# Side-chain changes in a minibinder against a CheW-like domain

The target was a CheW-like domain-containing protein from unclassified Desulfurococcales.

Target sequence: MSDKNSVQLITFKIGDNVYAVDIQSVREVVETKDIAKLPRENSYIEGIMNLRGRIVTLINLSEVLGIPTALENKKNSKYKVLISMNDNNRGAIGFIVDHVLGVLRVSKSDIEKPPLSSSGIVKGVVKSDKGLIVILDINRLISNLGLEGGSALEQ

Starting binder sequence: MDLLIKTITLEEFMEFYRPFYPNGLTPEIKKELKKVYKKIKKMPSQKGFPSEAYENEEMREKFLKRLNQ

Predicted structure:
């Protein structure tokens, strides 16, 4: 109600590009070396991890965005994972990113419409001193990948 | 739905991940999923940094220092 004019964004990198998601769409941020890679078949599913005794399915966000990641080329790097607030029948979903940069509060009026060629998963863009920050919609990402919980699974 | 590592059986694990394979669980995929199941059963538990704690500047700075180079 009273804070409808602004939004808090968790900012992160994929490759050389800066992205963000609404902090309210992220349950927690995790750093880990311990993942079990799932067999891939035409999907962006990287693997799974153990979060407090629960299985979390890990999505490689660089693959979803079609951006080459430096993470696969980095020796001894830990995975950085944004755990989605979407906690439903499909269990927990996490998105692997290259680096977590921080939290930024922006005015909604400073958020510009995304380019027409965006995939619909982009909420908007915000200017910064170092370039554009592309704001992603985690819920749209999950929906587009067929990872919705409940009866919406695998439509 | 909680997928608890302690209690999940191989059958339940396979059933949970079956929808992620639109061409079905081939013998090859089943073999690999069995390996993943055995690995997750032995995997150390991780803990994250809750998003609500990001609004606390002191806790946020500690966590970001740990995550960044």
């Amino acid at each position: 109600m009273s804070d409808k004019n602004s939004v808090q964004l968790i900012t992160f990198k994929i490759g050389d590009n800066v992205y963000a998601v609404d902090i309210q769409s992220v349950r927690e941020v995790v750093e880990t070396k311990d993942i079990a890679k799932l067999p891939r078949e035409n999907s962006y599913i990287e693997g799974i991890m153990n979060l407090r005794g629960r299985i979390v399915t890990l999505i490689n966000l660089s693959e979803v965005l079609g951006i080459p990641t430096a993470l696969e080329n980095k020796k001894n790097s830990k995975y950085k994972v944004l755990i989605s607030m979407n906690d439903n029948n499909r269990g927990a979903i996490g998105f692997i990113v290259d680096h977590v940069l921080g939290v930024l509060r922006v005015s909604k009026s400073d958020i510009e419409k995304p380019p027409l060629s965006s995939s619909g998963i982009v909420k908007g863009v915000v200017k910064s001193d170092k370039g554009l920050i592309v704001i992603l919609d985690i819920n749209r990402l999950i929906s587009n990948l067929g990872l919705e919980g409940g009866s919406a699974l695998e439509q | 739905m909680d997928l608890l590592i302690k209690t999940i059986t191989l059958e339940e694990f396979m059933e949970f991940y079956r929808p992620f394979y639109p061409n079905g669980l081939t013998p090859e995929i089943k073999k690999e999923l069995k390996k993943v199941y055995k690995k997750i059963k032995k995997m150390p538990s991780q803990k994250g940094f809750p998003s609500e704690a990001y609004e606390n500047e002191e806790m946020r700075e500690k966590f970001l220092k740990r995550l960044n180079q």

All structures were predicted, and every effect came from comparing these computed interfaces rather than from measurement.

## The binder's third helix

The sequence containing Leu3 to Asn and Ser51 to Ala was predicted to bind about as tightly as the reference, meaning the best design so far, here the starting binder. In the third helix, Ala51 lost serine's side-chain hydrogen bonds to the backbone of target Val26 and Arg27 but kept its main-chain bond to Arg27. Asn3 left target Ile55 for Gly53, and binder Leu4 gained a backbone bond there, which may have offset the losses.

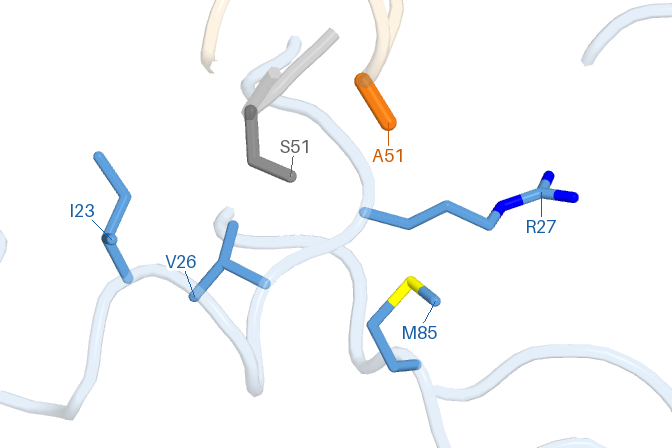
Ser51 to Ala near target Ile23, Val26 and Arg27, with the old side chain gray, the new one orange and target residues blue. These views use one predicted model apiece and draw its polar contacts as dashes; the discussion ignores those that don't recur across predictions.

When Glu32 to Ile, Tyr54 to Phe, Leu64 to Phe and Gln69 to Val were applied, modelled binding persisted essentially unchanged. Phe54 still lay against target Ile23 and Val29 and added Val103, suggesting that the ring mattered more than the hydroxyl on this nonpolar patch. Ile32 remained on target Pro39, Phe64 moved from target Gly102 to Val100, and position 69 stayed uninvolved.

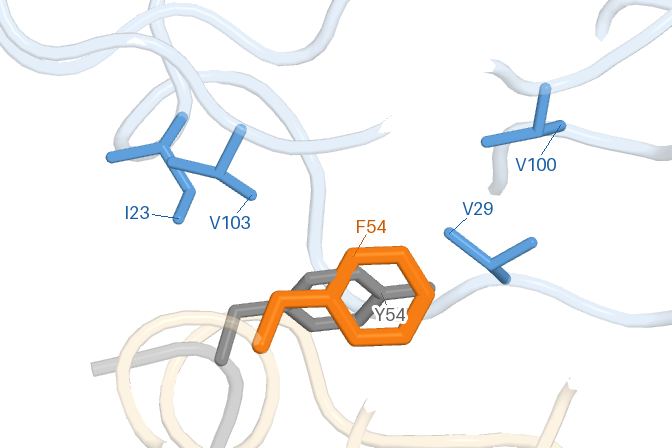
Tyr54 to Phe beside target Ile23, Val29, Val100 and Val103.

For the binder carrying Pro44 to Val, Ser51 to Gln, Tyr54 to Trp and Asn68 to His, predicted association was on par with the reference. Trp54 extended to target Ile10 and Val103, while Val44, Gln51 and His68 each made new hydrogen bonds. The patch appeared to have room for a larger ring, but binder Val36 and Ile40 lost some hydrophobic contact. The starting binder remained the reference.

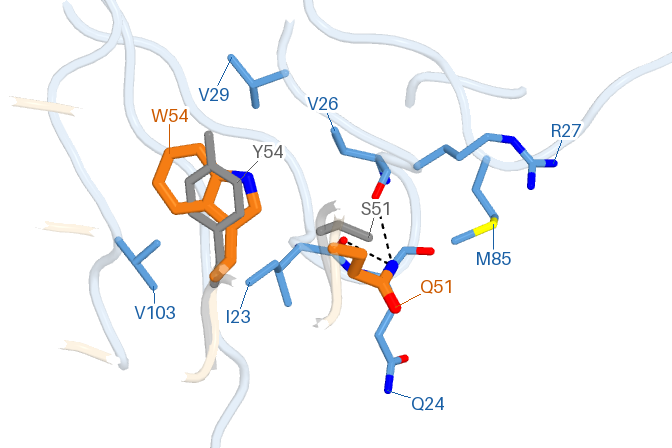
Ser51 to Gln and Tyr54 to Trp among target Ile23, Gln24, Val26, Arg27, Val29 and Val103.

## The connecting loop and the surrounding helices

Introducing Ile5 to Val, Phe16 to Tyr, Gln46 to His and Asn68 to Gln lowered predicted binding. In the loop connecting the second and third helices, His46 kept its backbone bonds but lost glutamine's hydrogen bond to target Asp34. Tyr16 lost contact with target Arg90, and Val5 with target Arg54, while position 68 remained marginal. No single change could be blamed.

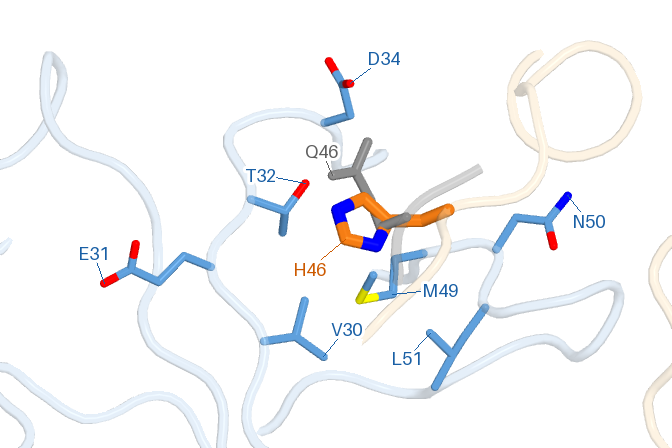
Gln46 to His near target Thr32, Asp34, Met49 and Asn50.

With Leu4 to Trp, Val36 to Leu, Ser51 to Ile and Leu67 to Ala, the computed binding outlook was likely neutral. Ile51 exchanged serine's hydrogen bonds for close contact with target Ile23, Val26 and Glu28, suggesting that a nonpolar residue could serve here. Trp4 settled against target Gly53 and Arg54, and Leu36 reached target Ala36, perhaps balancing the withdrawal of Ala67 from target Glu31 and Val100.

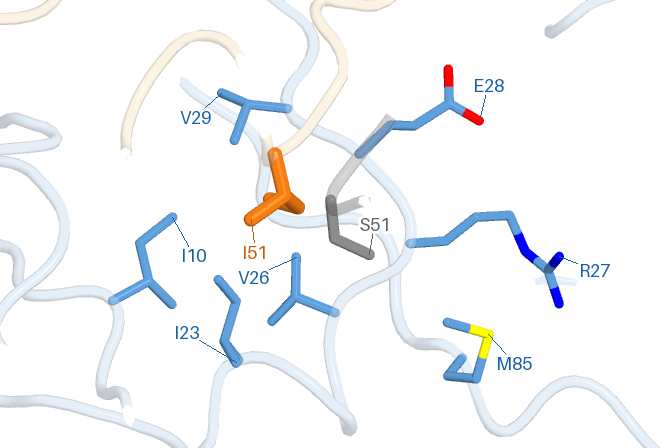
Ser51 to Ile beside target Ile23, Val26, Arg27 and Glu28.

The variant containing Tyr21 to Trp, Ile40 to Lys, Ser45 to Arg and Ser51 to Thr was predicted to bind more loosely. Ile40, in the second helix, had rested on target Ile48, Met49 and Asn50, whereas lysine hardly reached the surface. Trp21 lost tyrosine's hydrogen bond to the backbone of target Pro39. Since Arg45 and Thr51 preserved their bonds, the likelier causes were that missing hydroxyl and a charge at a largely hydrophobic site.

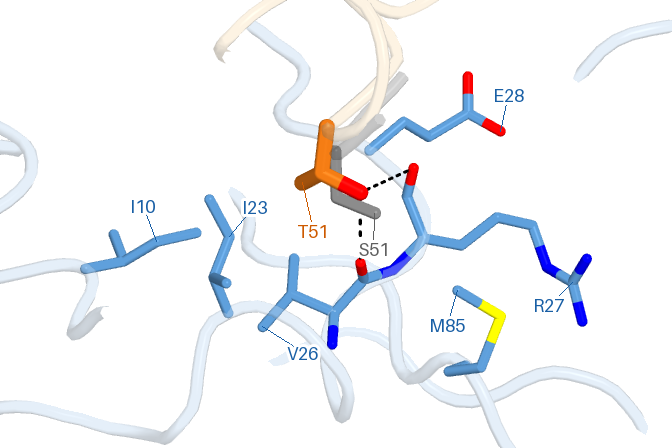
Ser51 to Thr beside target Ile23, Val26 and Arg27.

When Gln46 to Leu and Arg66 to Leu were applied, binding was expected to stay about the same. Leu46 retained contact with target Thr32 and Met49 and the backbone bonds to target Asn50 and Arg52, and position 66 remained peripheral. Leucine, like histidine earlier, lost the hydrogen bond to target Asp34, so that loss alone probably did not explain the histidine variant's decline.

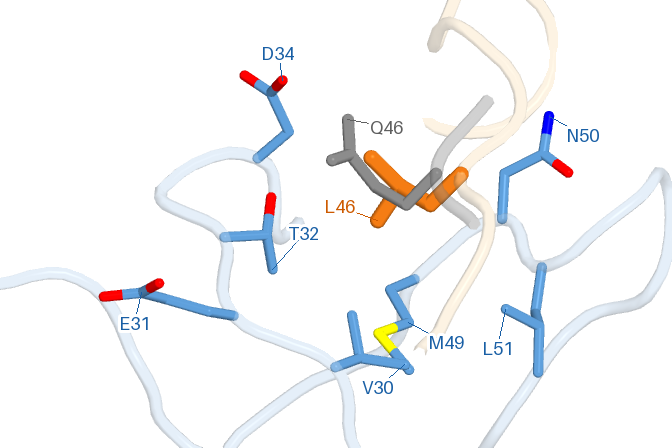
Gln46 to Leu near target Thr32, Asp34, Met49 and Asn50.

For the binder carrying Tyr17 to Met and Phe20 to Asn, computed association roughly matched the reference. Both changes removed rings from the first helix. Met17 kept target Leu38 and Ile48 but lost Ile55 and the hydrogen bond to Thr57, and Asn20 retained only target Ile45. The contacts did not clearly explain why these losses were tolerated. The starting binder was still the reference.

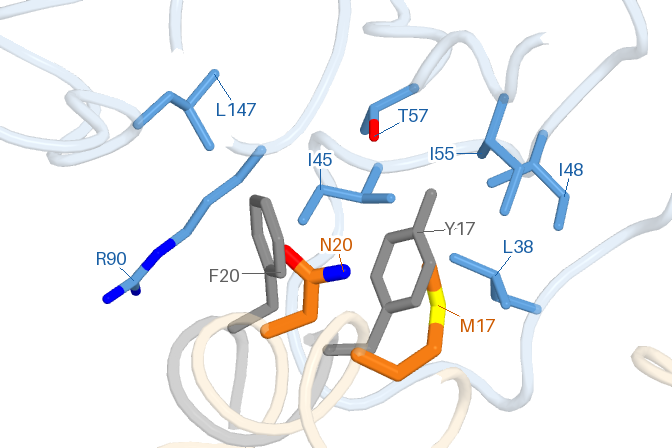
Tyr17 to Met and Phe20 to Asn among target Leu38, Ile45, Ile48, Thr57 and Leu147.

## The amino-terminal loop and the patch around target Val29

Introducing Ile5 to Val and Phe49 to Ile raised predicted binding, and this variant became the reference. Both loop positions kept their backbone bonds, Val5 to target Gly53 and Ile49 to target Val29, although Val5 lost contact with target Arg54. No new contact explained the gain. Branching near the backbone may have helped Ile49 hold an extended shape, but neither change was tested alone, and Val5 had also appeared in a poorer variant.

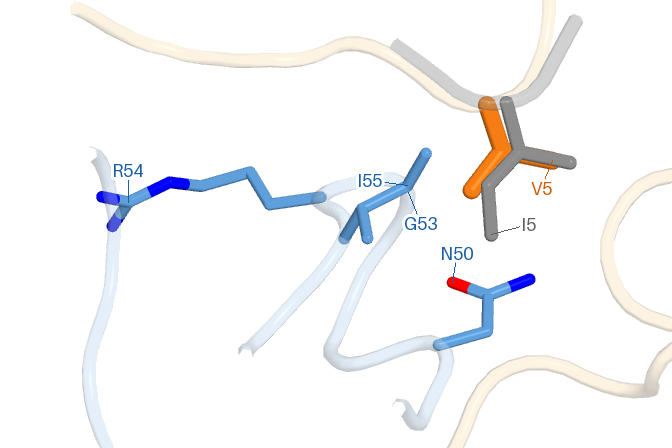
Ile5 to Val against target Asn50, Gly53, Arg54 and Ile55.

For Ile49 to Ser with Tyr54 to Thr, the modelled binding outlook was likely negative. Tyr54 had covered target Ile23, Val29 and Val103, whereas the short threonine made no lasting contact. Ser49 kept its backbone bond, but neighbouring Gly48 lost its bond to target Glu28. Given the earlier tolerance of Phe and Trp, uncovering the nonpolar patch was a plausible cause, though Ser49 may have contributed.

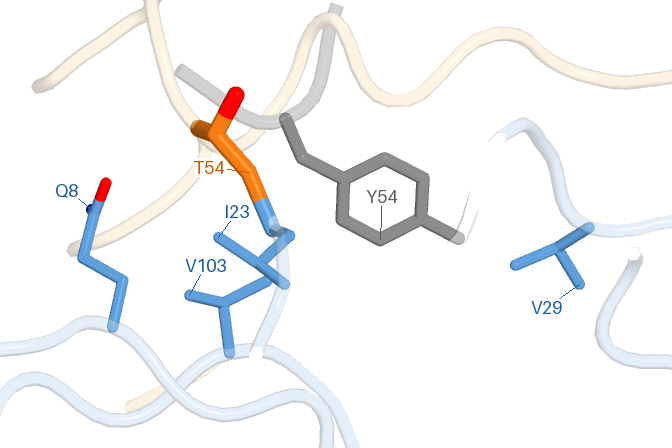
Tyr54 to Thr near target Gln8, Ile23, Val29 and Val103.

The sequence containing Met1 to Tyr, Leu3 to Val, Pro50 to Val and Leu67 to Met was predicted to bind more loosely, and was set aside. Tyr1 lost the backbone bond that methionine had made to target Asn88, and binder Gly48 again lost its bond to target Glu28, possibly because removing proline loosened the loop. Val3 preserved the contacts with target Ile55, and Met67 spread from target Glu31 onto Val29, Val30 and Lys80, apparently without compensating.

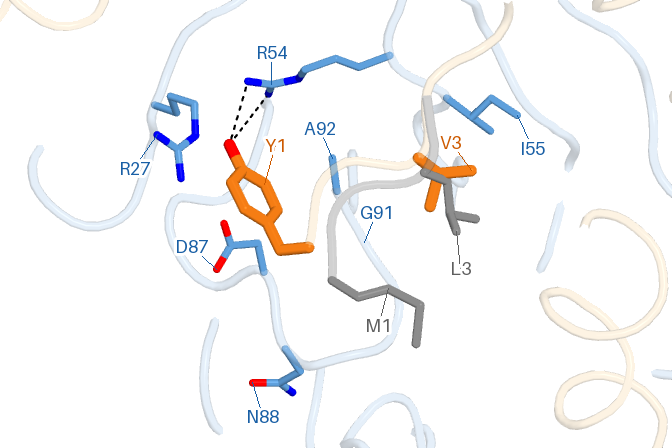
Met1 to Tyr and Leu3 to Val near target Arg54, Ile55, Asp87 and Asn88.

## The surface around target Asp34

When Val36 to Ala, Met43 to Leu, Lys47 to Glu and Ser51 to Pro were applied, modelled binding strengthened, and all four changes entered the reference. Pro51 replaced hydrogen bonds with nonpolar contact to target Ile23 and Val26, and may have steadied the start of the third helix. Leu43 stayed against target Asp34, Ile35 and Ala36 but left Met49. Binder Ala36 drew back from target Leu38 and Ile48, and position 47 remained peripheral. Elsewhere, binder Ile29, Pro44 and Glu52 gained contacts with target Pro39, Asp34 and Ile23, respectively, so the benefit may have come from a broader adjustment of fit.

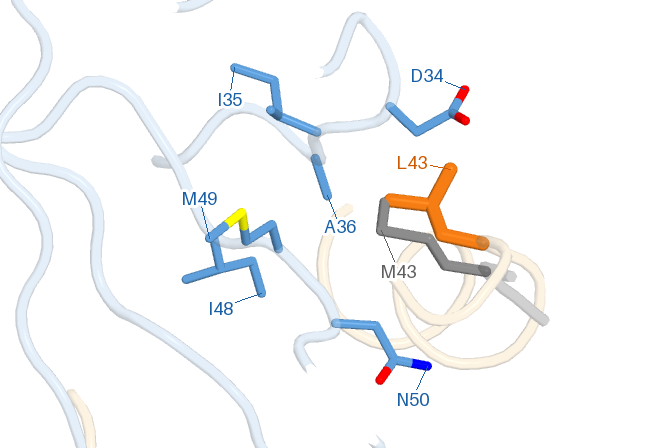
Met43 to Leu beside target Asp34, Ile35, Ala36, Met49 and Asn50.

For the binder carrying Ile8 to Val, Leu43 to Phe, Glu47 to Pro and Glu55 to Arg, predicted association was disfavored relative to the new reference. Phe43 and Arg55 reproduced their predecessors' contacts, but the shorter Val8 only grazed target Ile55. Binder Lys39 and Gln46 lost hydrogen bonds to the backbone of target Ile35 and Arg52, respectively, suggesting that the bulky ring or the proline had disturbed the loop.

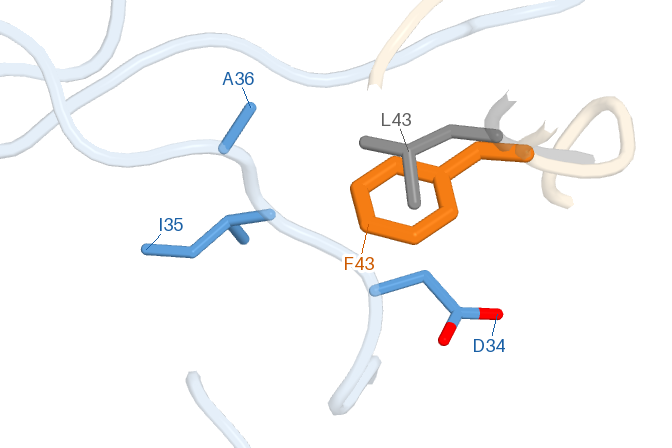
Leu43 to Phe beside target Asp34, Ile35 and Ala36.

Introducing Val5 to Ile, Ala36 to Val, Leu43 to Met and Pro51 to Ser, all returns to starting residues, lowered computed binding. Ser51 recovered its hydrogen bonds, Val36 and Met43 regained their wider contacts, and Ile5 matched valine's. However, binder Ile29 left target Pro39, Glu52 left target Ile23, and Tyr54 lost a hydrogen bond to target Glu31. The overall fit seemed to matter more than the contacts restored locally.

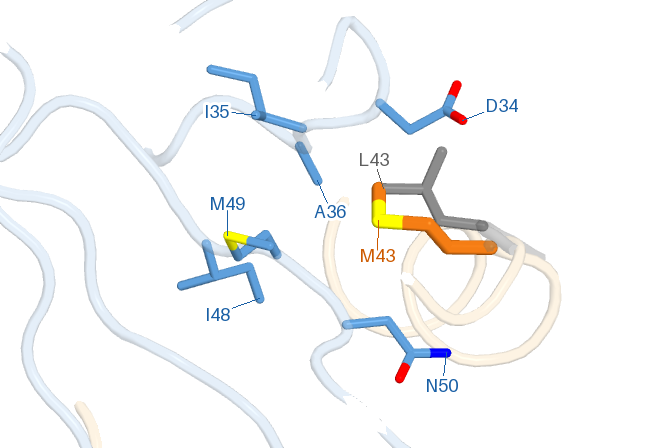
Leu43 to Met near target Asp34, Ile35, Ala36, Met49 and Asn50.

With Phe20 to Tyr and Gln46 to Lys, the predicted binding outlook was likely neutral, and the reference stood. Lys46 traded a hydrogen bond to target Thr32 for a salt bridge with Asp34 and contact with Met49. Tyr20 added target Thr57 to Ile45 and Leu147. The cost of stripping water from the charges may have cancelled the salt bridge's benefit.

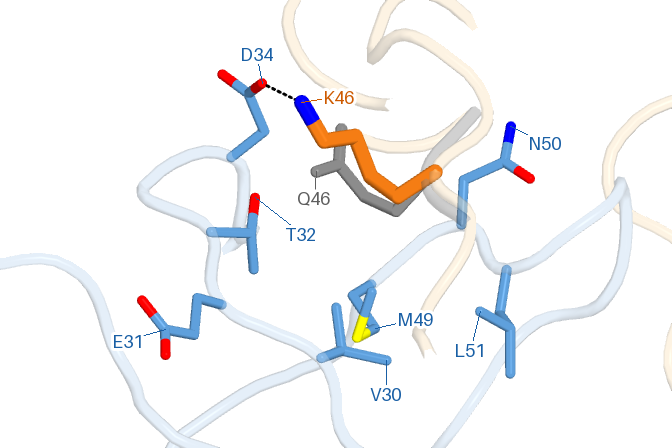
Gln46 to Lys near target Thr32, Asp34 and Met49.

The variant containing Phe13 to Trp, Lys39 to Glu, Leu43 to Lys and Gln46 to Glu was expected to bind more loosely. Glu46 placed a negative charge beside target Asp34, and Glu39 lost lysine's hydrogen bond to the backbone of target Ile35. Lys43 formed a salt bridge with target Asp34 but gave up contact with Ile35, while Trp13 kept target Ile48 and Ile55. Repulsion and the losses at Ile35 were both plausible causes.

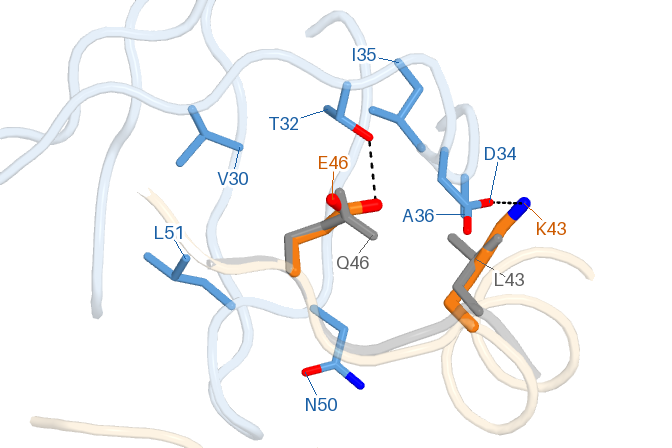
Gln46 to Glu and Leu43 to Lys around target Thr32, Asp34, Ile35 and Asn50.

## The interface as a whole

The best design combined Ile5 to Val, Val36 to Ala, Met43 to Leu, Lys47 to Glu, Phe49 to Ile and Ser51 to Pro. Its predicted binding was far better than that of the starting binder, and its interface was modelled with confidence.

Final binder sequence: MDLLVKTITLEEFMEFYRPFYPNGLTPEIKKELKKAYKKIKKLPSQEGIPPEAYENEEMREKFLKRLNQ

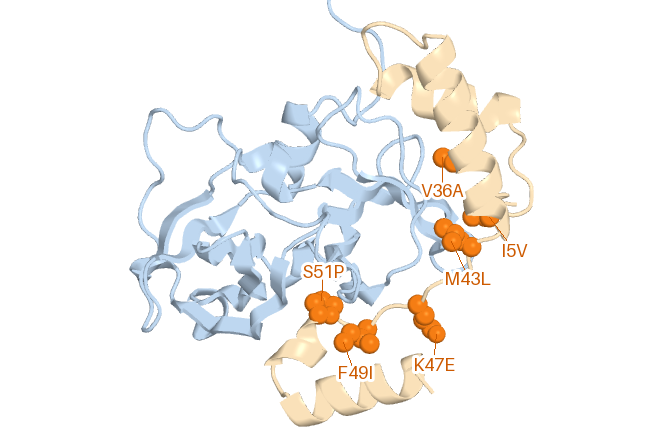
The whole final complex, with the target pale blue, the binder pale orange and side chains that differ from the start as orange spheres.

The predictions favored a binder that paired its backbone with the target's and covered the adjoining nonpolar patches. Binder positions 5, 46 and 49 supplied the pairing, along target Gly53, Asn50, Arg52 and Val29. Hydrophobic residues at binder positions 8, 13 and 40 covered the region of target Ile48 and Ile55, binder Tyr21 bonded to target Pro39, and an aromatic ring at 54 lay over target Val29. Binder Val5 and Ile49 were favored as a pair, and Ala36, Leu43, Glu47 and Pro51 as a group. Positions 17 and 20 tolerated substitution, and 46 accepted Gln, Leu or Lys.

The features to avoid, each inferred from combined changes, were a small residue at binder position 54, a shorter one at 8, lysine at 40 or 43, and an acid at 39 or 46. Added bulk, hydrogen bonds or salt bridges did not reliably improve predicted binding.